A tyrosine sat among isoleucines on the largely helical binding site of the target, which was listed as angiotensin-converting enzyme 2 from Pentapetalae. Every structure and binding outcome here was computed, and none was measured.

Target sequence: MGESSTSYIRMVQRLIEECIIFKMSKEECMEALSNHANIQPIITSTVWKELEKENKEFFEAYAKSREERGSELETRQGIQKLLLDSFKKDTATSDAYCDNN

Starting minibinder sequence: GPLPPFEELSWEEREEALREGLEDERFRISPRLRELLVGVLSVYFSPEIDEEREREVMEAAEEAGKEDLIELFEELLRIKRAEMAAQ

Predicted structure:
């Protein structure tokens, strides 16, 4: 159980990094990880906030980078939102098996 | 590693740096925070309710002064209880 929790935290950090590659906001990341990996949003929020505290200069540059690459990012974020909506529908379909909602 | 400051990187270099960040200080959570999160998650994922362990983990978060962890743990306990009651 302790090893699982350590692996879980690493997974959450890795997934946040994926979301950052796509220029997602914290709130978009929380929704994506909930839909894709069944991660409680408050876990994502807490890890994100602590990453911000440990990496202030990075997250400041990240915010600027999001504005500077808006056209590419809007395309990627648009795709990301479509995938989020699609995953919500897929979760409600045949994948609604014993995996505990 | 040998990379320049993040703000000087191209987007492709930032993506690679992000993927390597688990080994770099920029993407690591402090060791103390990691230990507290492990405790919180170990309780959350446990299939049983152990109120003594819950108290011990909460006390550790309180002693560390981590309000975010206290809020996290309270919410996860609420979710755990609701999920178990729905079973």
């Amino acid at each position: 159980m302790g090893e699982s929790s350590t692996s879980y935290i690493r997974m959450v950090q890795r997934l946040i990094e994926e979301c950052i590659i796509f220029k997602m906001s914290k709130e978009e990341c929380m929704e994506a990880l909930s839909n894709h990996a069944n991660i409680q949003p408050i876990i994502t929020s807490t890890v994100w906030k602590e990453l911000e505290k440990e990496n202030k200069e990075f997250f400041e540059a990240y915010a600027k980078s999001r504005e500077e690459r808006g056209s590419e990012l809007e395309t990627r974020q648009g795709i990301q939102k479509l995938l989020l909506d699609s995953f919500k529908k897929d979760t409600a379909t045949s994948d609604a098996y014993c995996d505990n909602n | 590693g040998p990379l320049p400051p993040f703000e000087e990187l191209s987007w492709e270099e930032r993506e690679e740096a992000l993927r390597e960040g688990l080994e770099d200080e920029r993407f690591r959570i402090s060791p103390r925070l990691r230990e507290l999160l492990v405790g919180v998650l170990s309780v959350y994922f446990s299939p049983e309710i152990d109120e003594e362990r819950e108290r011990e983990v909460m006390e550790a978060a309180e002693e560390a002064g981590k309000e975010d962890l206290i809020e996290l743990f309270e919410e996860l306990l609420r979710i755990k209880r609701a999920e178990m009651a729905a079973q």

At the start, the binder's second helix lay against that tyrosine, Tyr8, and its neighbor Ile9. The fourth helix covered target Ile42 and Ile43, while a loop reached target Gln13 and Phe58. Each variant was made from the best design so far, called the template, and compared with it.

Ile29→Gln in the binder was expected to lower affinity for the target. This loop isoleucine had packed against target Gln13, and the variant could not be placed confidently. A polar amide may have been a poor substitute for the hydrocarbon surface.

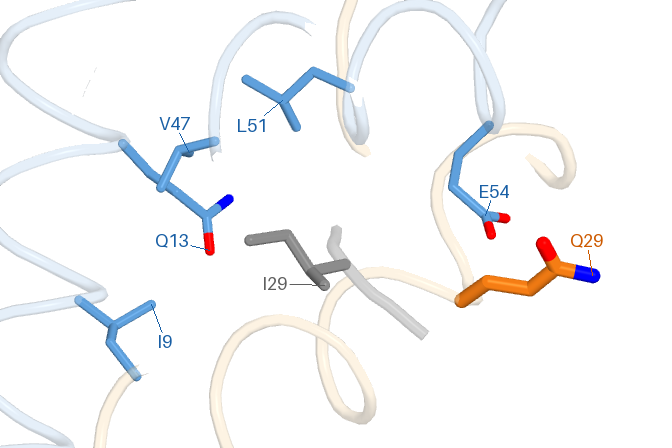
Ile29→Gln laid onto the template's pose near target Gln13 and Leu51, with the old side chain gray, the new one orange and target residues blue. Only one of the repeated predictions is pictured each time, with dashes for its possible hydrogen bonds; the text follows the consensus of the predictions, so the two can differ.

The binder bearing Leu41→Tyr underperformed the template in the predictions. From the second helix, leucine had nestled among target Tyr8, Ile9 and Ile43. No reliable pose emerged for tyrosine, whose ring and hydroxyl were perhaps too bulky and polar for this spot.

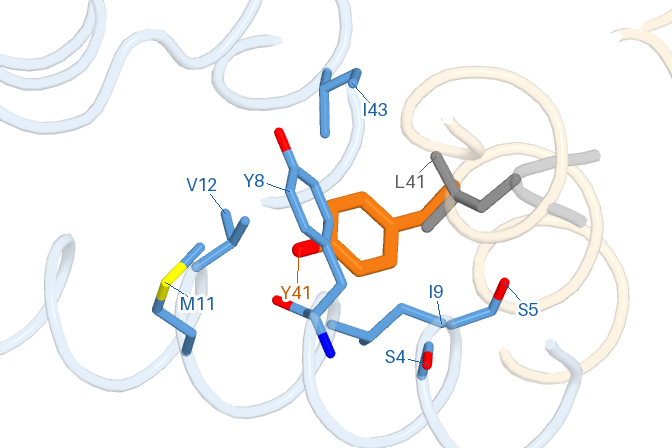
Leu41→Tyr overlaid on the template's pose, with target Tyr8, Ile9 and Ile43.

With Leu72→Phe, the binder's predicted engagement with the target was impaired. This fourth-helix leucine had rested on target Ile42, Ile43 and Thr46. The variant's placement was uncertain, so nonpolar character alone was apparently insufficient.

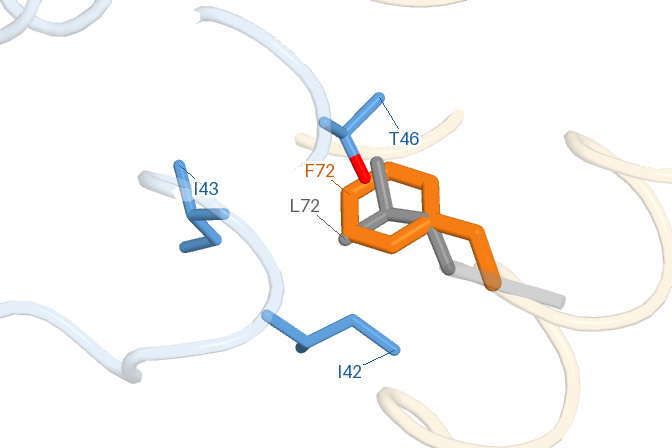
Leu72→Phe overlaid on the template's pose, beside target Ile42, Ile43 and Thr46.

With Ser42→Ala, the binder was expected to bind just as tightly. This second-helix position kept its backbone hydrogen bond to target Ser5, and binder Val38 picked up a contact with target Gly2. The serine hydroxyl seemed dispensable, and the template was retained.

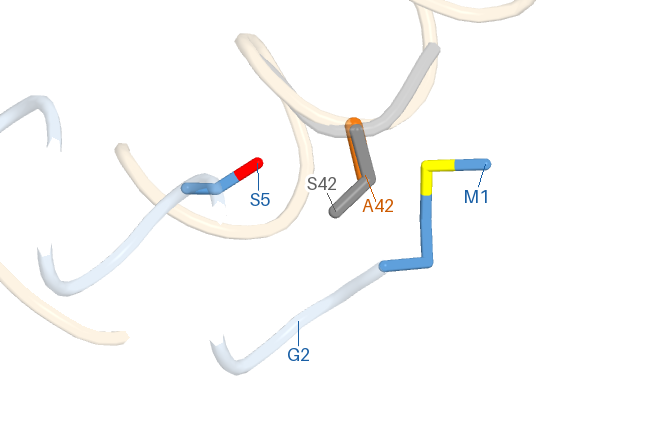
Ser42→Ala near target Gly2 and Ser5.

Introducing Leu76→Thr lowered the binder's predicted affinity. Leucine had reached from the fourth helix to target Gln40, Ile42 and Ile43. Threonine yielded no dependable pose, possibly because it was too short to cover the isoleucines.

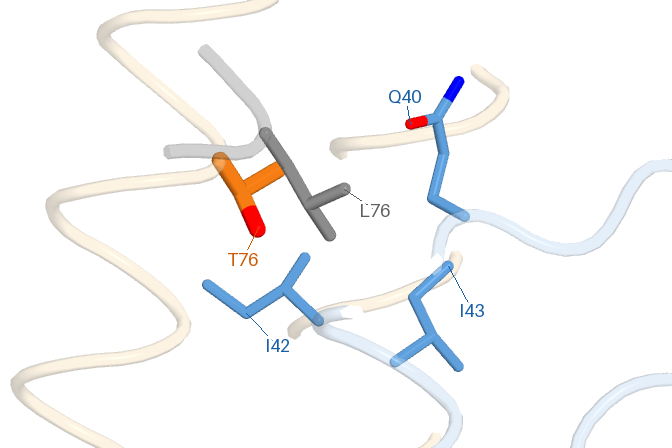
Leu76→Thr beside target Gln40, Ile42 and Ile43.

For the Pro47→Glu variant, binding probably persisted unchanged. The pose shifted, but neither residue at this loop position touched the target consistently. The edit was not kept.

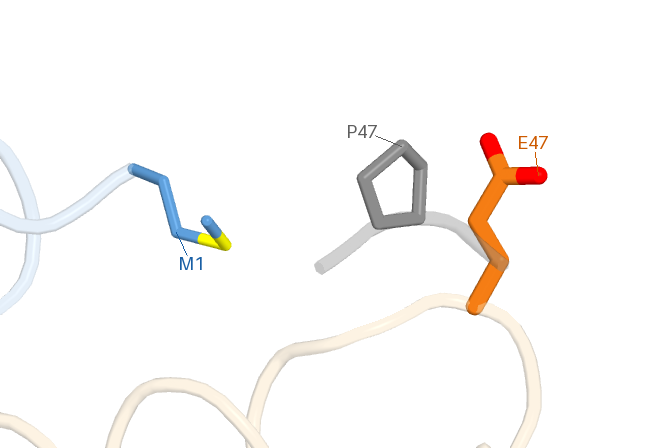
Pro47→Glu with target Met1.

Ile29→Leu was expected to raise affinity for the target. Where isoleucine had packed on target Gln13, leucine also reached Glu50 and Leu51. Moving the branch one carbon farther from the backbone plausibly extended the nonpolar contact without adding bulk. This variant became the template.

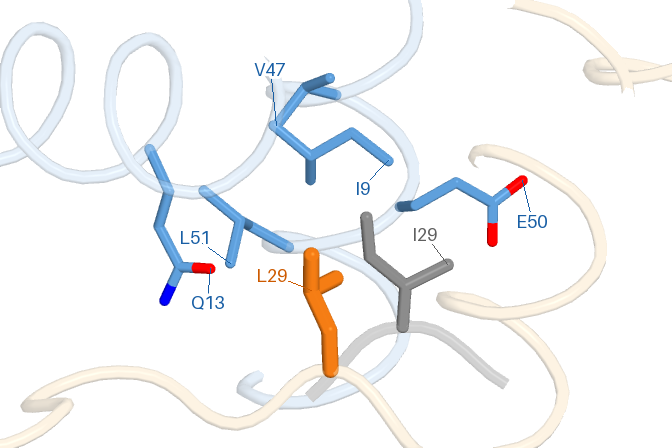
Ile29→Leu among target Gln13, Glu50 and Leu51.

The binder bearing Leu72→Asn was predicted to underperform the template. No convincing arrangement replaced leucine's packing on target Ile42, Ile43 and Thr46. With both a small amide and a large ring faring worse, the patch appeared to prefer a medium aliphatic side chain.

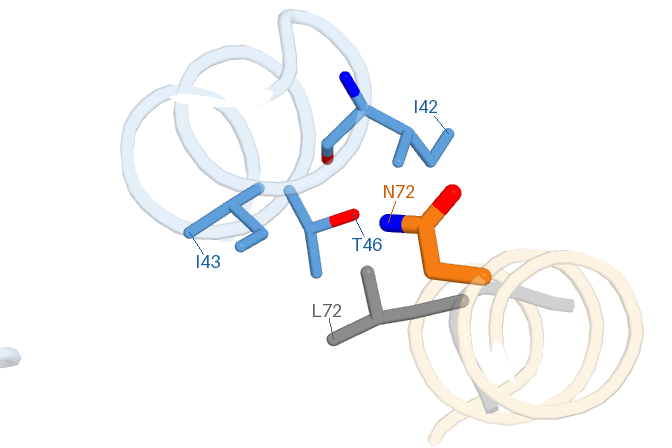
Leu72→Asn laid onto the template's pose at target Ile42, Ile43 and Thr46.

Once the binder took on Leu29→Tyr, its modelled engagement was impaired. Tyrosine still touched target Gln13 and Leu51 but no longer Glu50. The pose shifted, and binder Phe27 lost its backbone hydrogen bond to Gln13, suggesting that the larger ring displaced the loop.

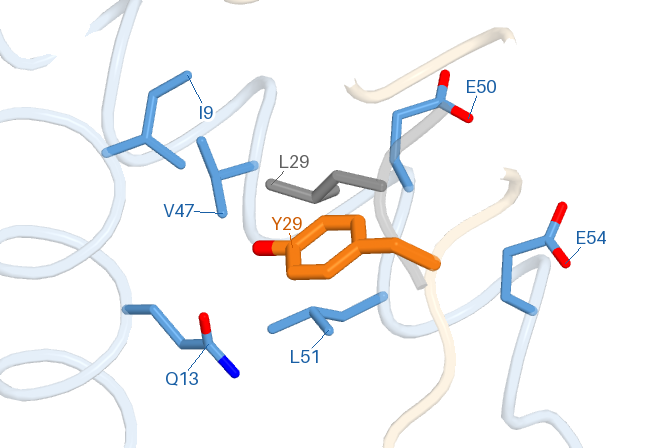
Leu29→Tyr near target Gln13, Glu50 and Leu51.

With Phe27→Thr, the binder was expected to bind less tightly. In the template, this loop phenylalanine lay against target Glu17, Ile20, Leu51, Asn55, Phe58 and Phe59. The variant had no trustworthy pose, and threonine presumably could not fill so broad and hydrophobic a recess.

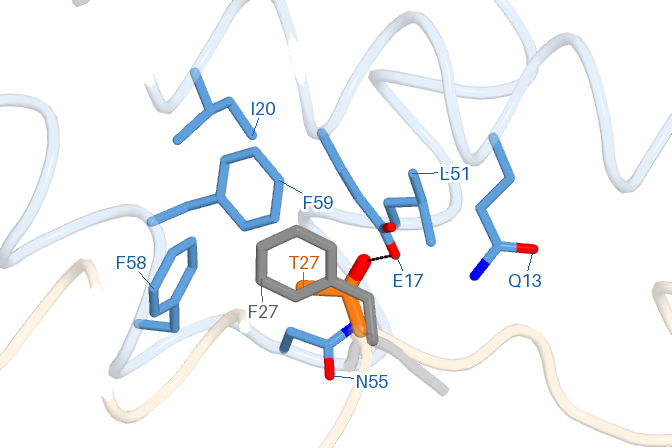
Phe27→Thr with target Glu17, Ile20, Phe58 and Phe59.

Introducing Glu7→Pro raised predicted affinity by a large margin. Neither residue at this position in the binder's opening loop made a lasting target contact, although binder Val38 gained one with target Ser5. Proline might have stiffened the loop, but the contacts did not explain so large a gain. The edit was carried forward.

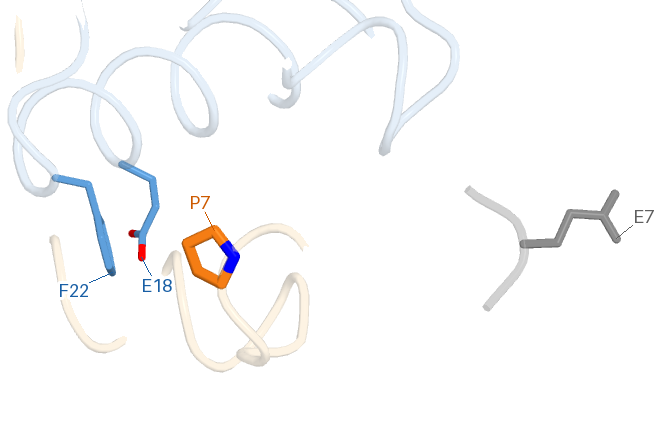
Glu7→Pro near target Glu18 and Phe22, with the old binder laid onto the new pose.

For the Ala61→Ile variant, predicted binding deteriorated sharply. This third-helix alanine had no persistent contact with the target, and the variant could not be positioned with confidence. The larger side chain may have disturbed the binder's own fold.

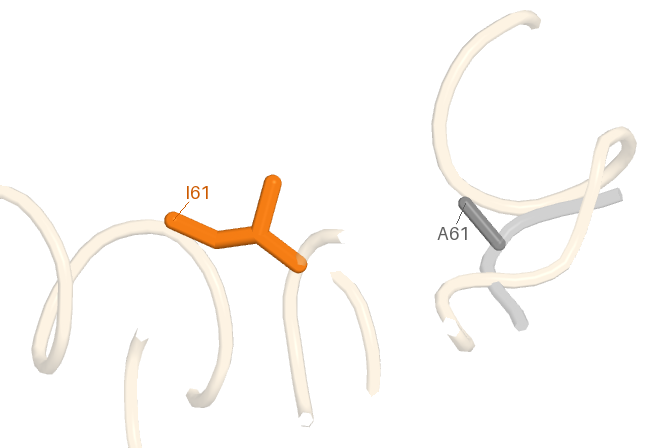
Ala61→Ile laid onto the template's pose, with no target residue near enough to draw.

Lys66→Asp was expected to raise affinity. The loop lysine had formed a salt bridge with target Glu50, whereas aspartate paired with target Lys53, despite lying near the like-charged Glu50. As the pose shifted, binder Asp68 gained a salt bridge to target Lys49, and binder Leu69 lost contact with Glu50. Pairing with the lysines apparently outweighed these costs, and the variant became the template.

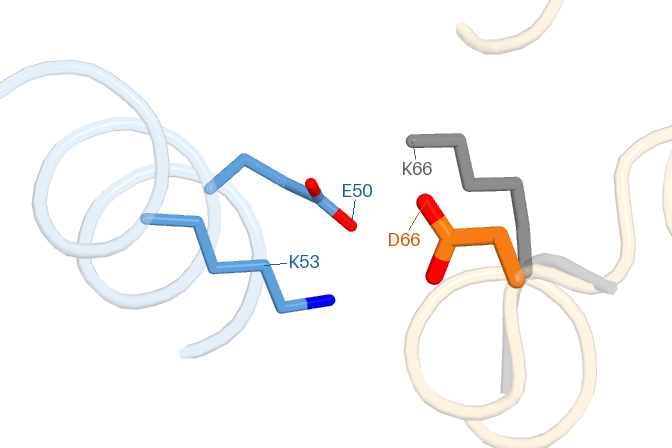
Lys66→Asp beside target Glu50 and Lys53, with the old binder overlaid on the new pose.

The binder bearing Phe27→Gly fell far short of the template in the predictions. The ring's packing on target Glu17, Ile20, Asn55, Phe58 and Phe59 gave way to a backbone hydrogen bond with Asn55. In the shifted pose, binder Arg28 gained a salt bridge to target Glu17, while binder Ser30 lost its backbone hydrogen bond to target Glu54. The new polar contacts seemingly could not make up for the ring.

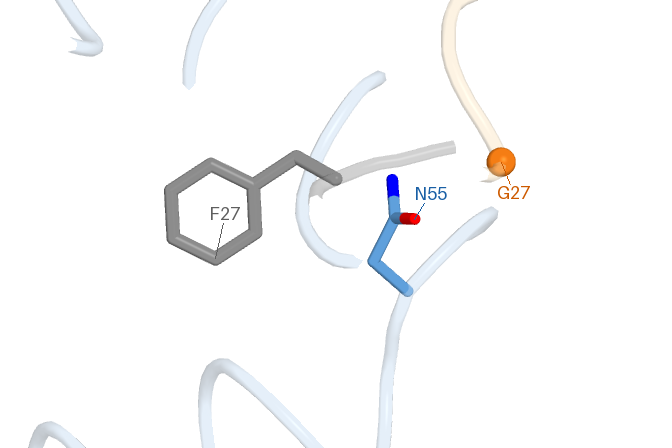
Phe27→Gly near target Asn55, with the old binder laid onto the new pose.

When the binder took on Arg14→Trp, its predicted engagement was preserved. This first-helix position traded a salt bridge with target Glu18 for packing on Leu15 and Glu18, and the pose moved. The two interactions may have been of similar worth, and arginine stayed.

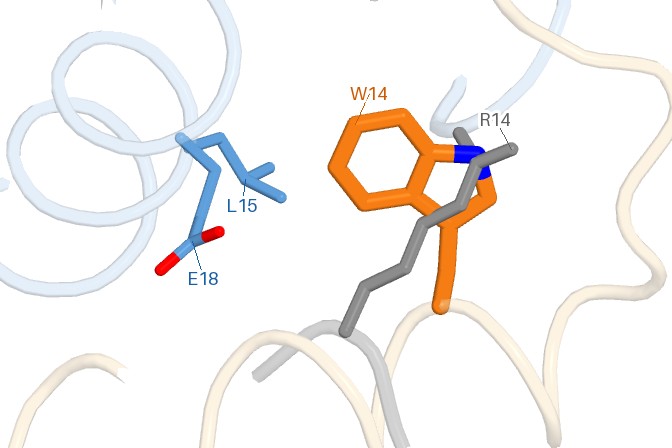
Arg14→Trp at target Leu15 and Glu18, with the old binder overlaid on the new pose.

With Leu76→Val, the binder was expected to bind far less tightly. Valine lost leucine's hold on target Ile42 and Ile43. Binder Tyr44 gained packing on Ile43 and binder Asp68 on target Lys49, but hydrogen bonds from binder Ser42 to target Ser5 and from Tyr44 to target Gln40 disappeared. Since nonpolar valine, like threonine, fared worse, leucine's reach probably mattered.

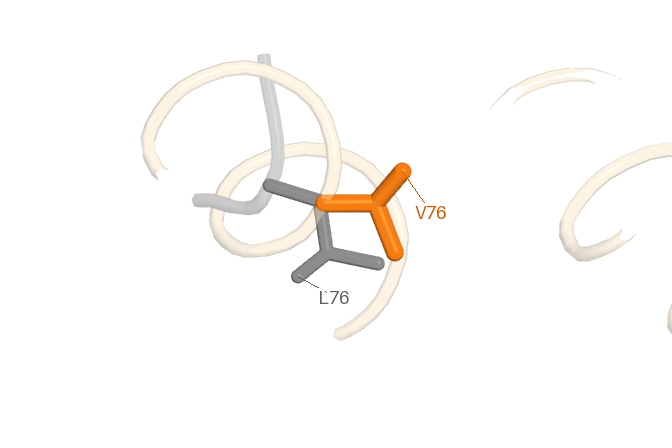
Leu76→Val with the old binder laid onto the new pose and no target residue close enough to draw.

The best design overall carried Glu7→Pro, Ile29→Leu and Lys66→Asp. It had a confidently modelled interface and was predicted to bind far better than the starting binder.

Final sequence: GPLPPFPELSWEEREEALREGLEDERFRLSPRLRELLVGVLSVYFSPEIDEEREREVMEAAEEAGDEDLIELFEELLRIKRAEMAAQ

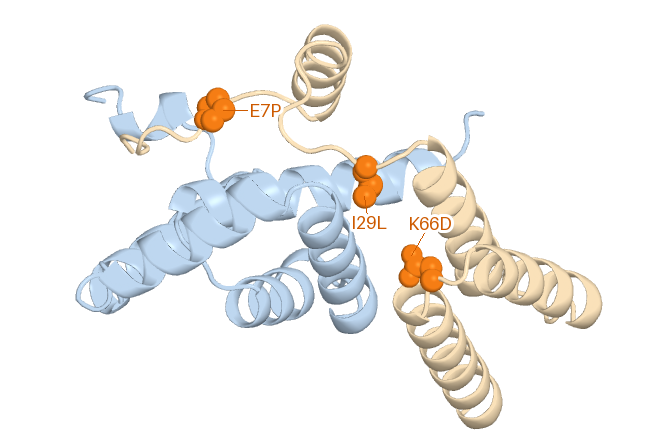
The final complex, with the target pale blue, the binder pale orange and side chains that differ from the start as orange spheres.

For this target, the predictions favored well-fitted hydrophobic side chains. Binder Phe27 supplied a ring against target Ile20, Phe58 and Phe59. Leucine was preferred at binder position 29 against target Glu50 and Leu51, at 41 against Tyr8, Ile9 and Ile43, and at 72 and 76 over Ile42 and Ile43. The models also favored aspartate at binder position 66, joining Asp68 opposite the target's lysines, and proline at 7 for less clear reasons. Positions 14, 42 and 47 tolerated the replacements tried. The changes to avoid, by these predictions, were small residues at 27 or 76, aromatic rings at 29, 41 or 72, polar amides at 29 or 72, and added bulk at 61.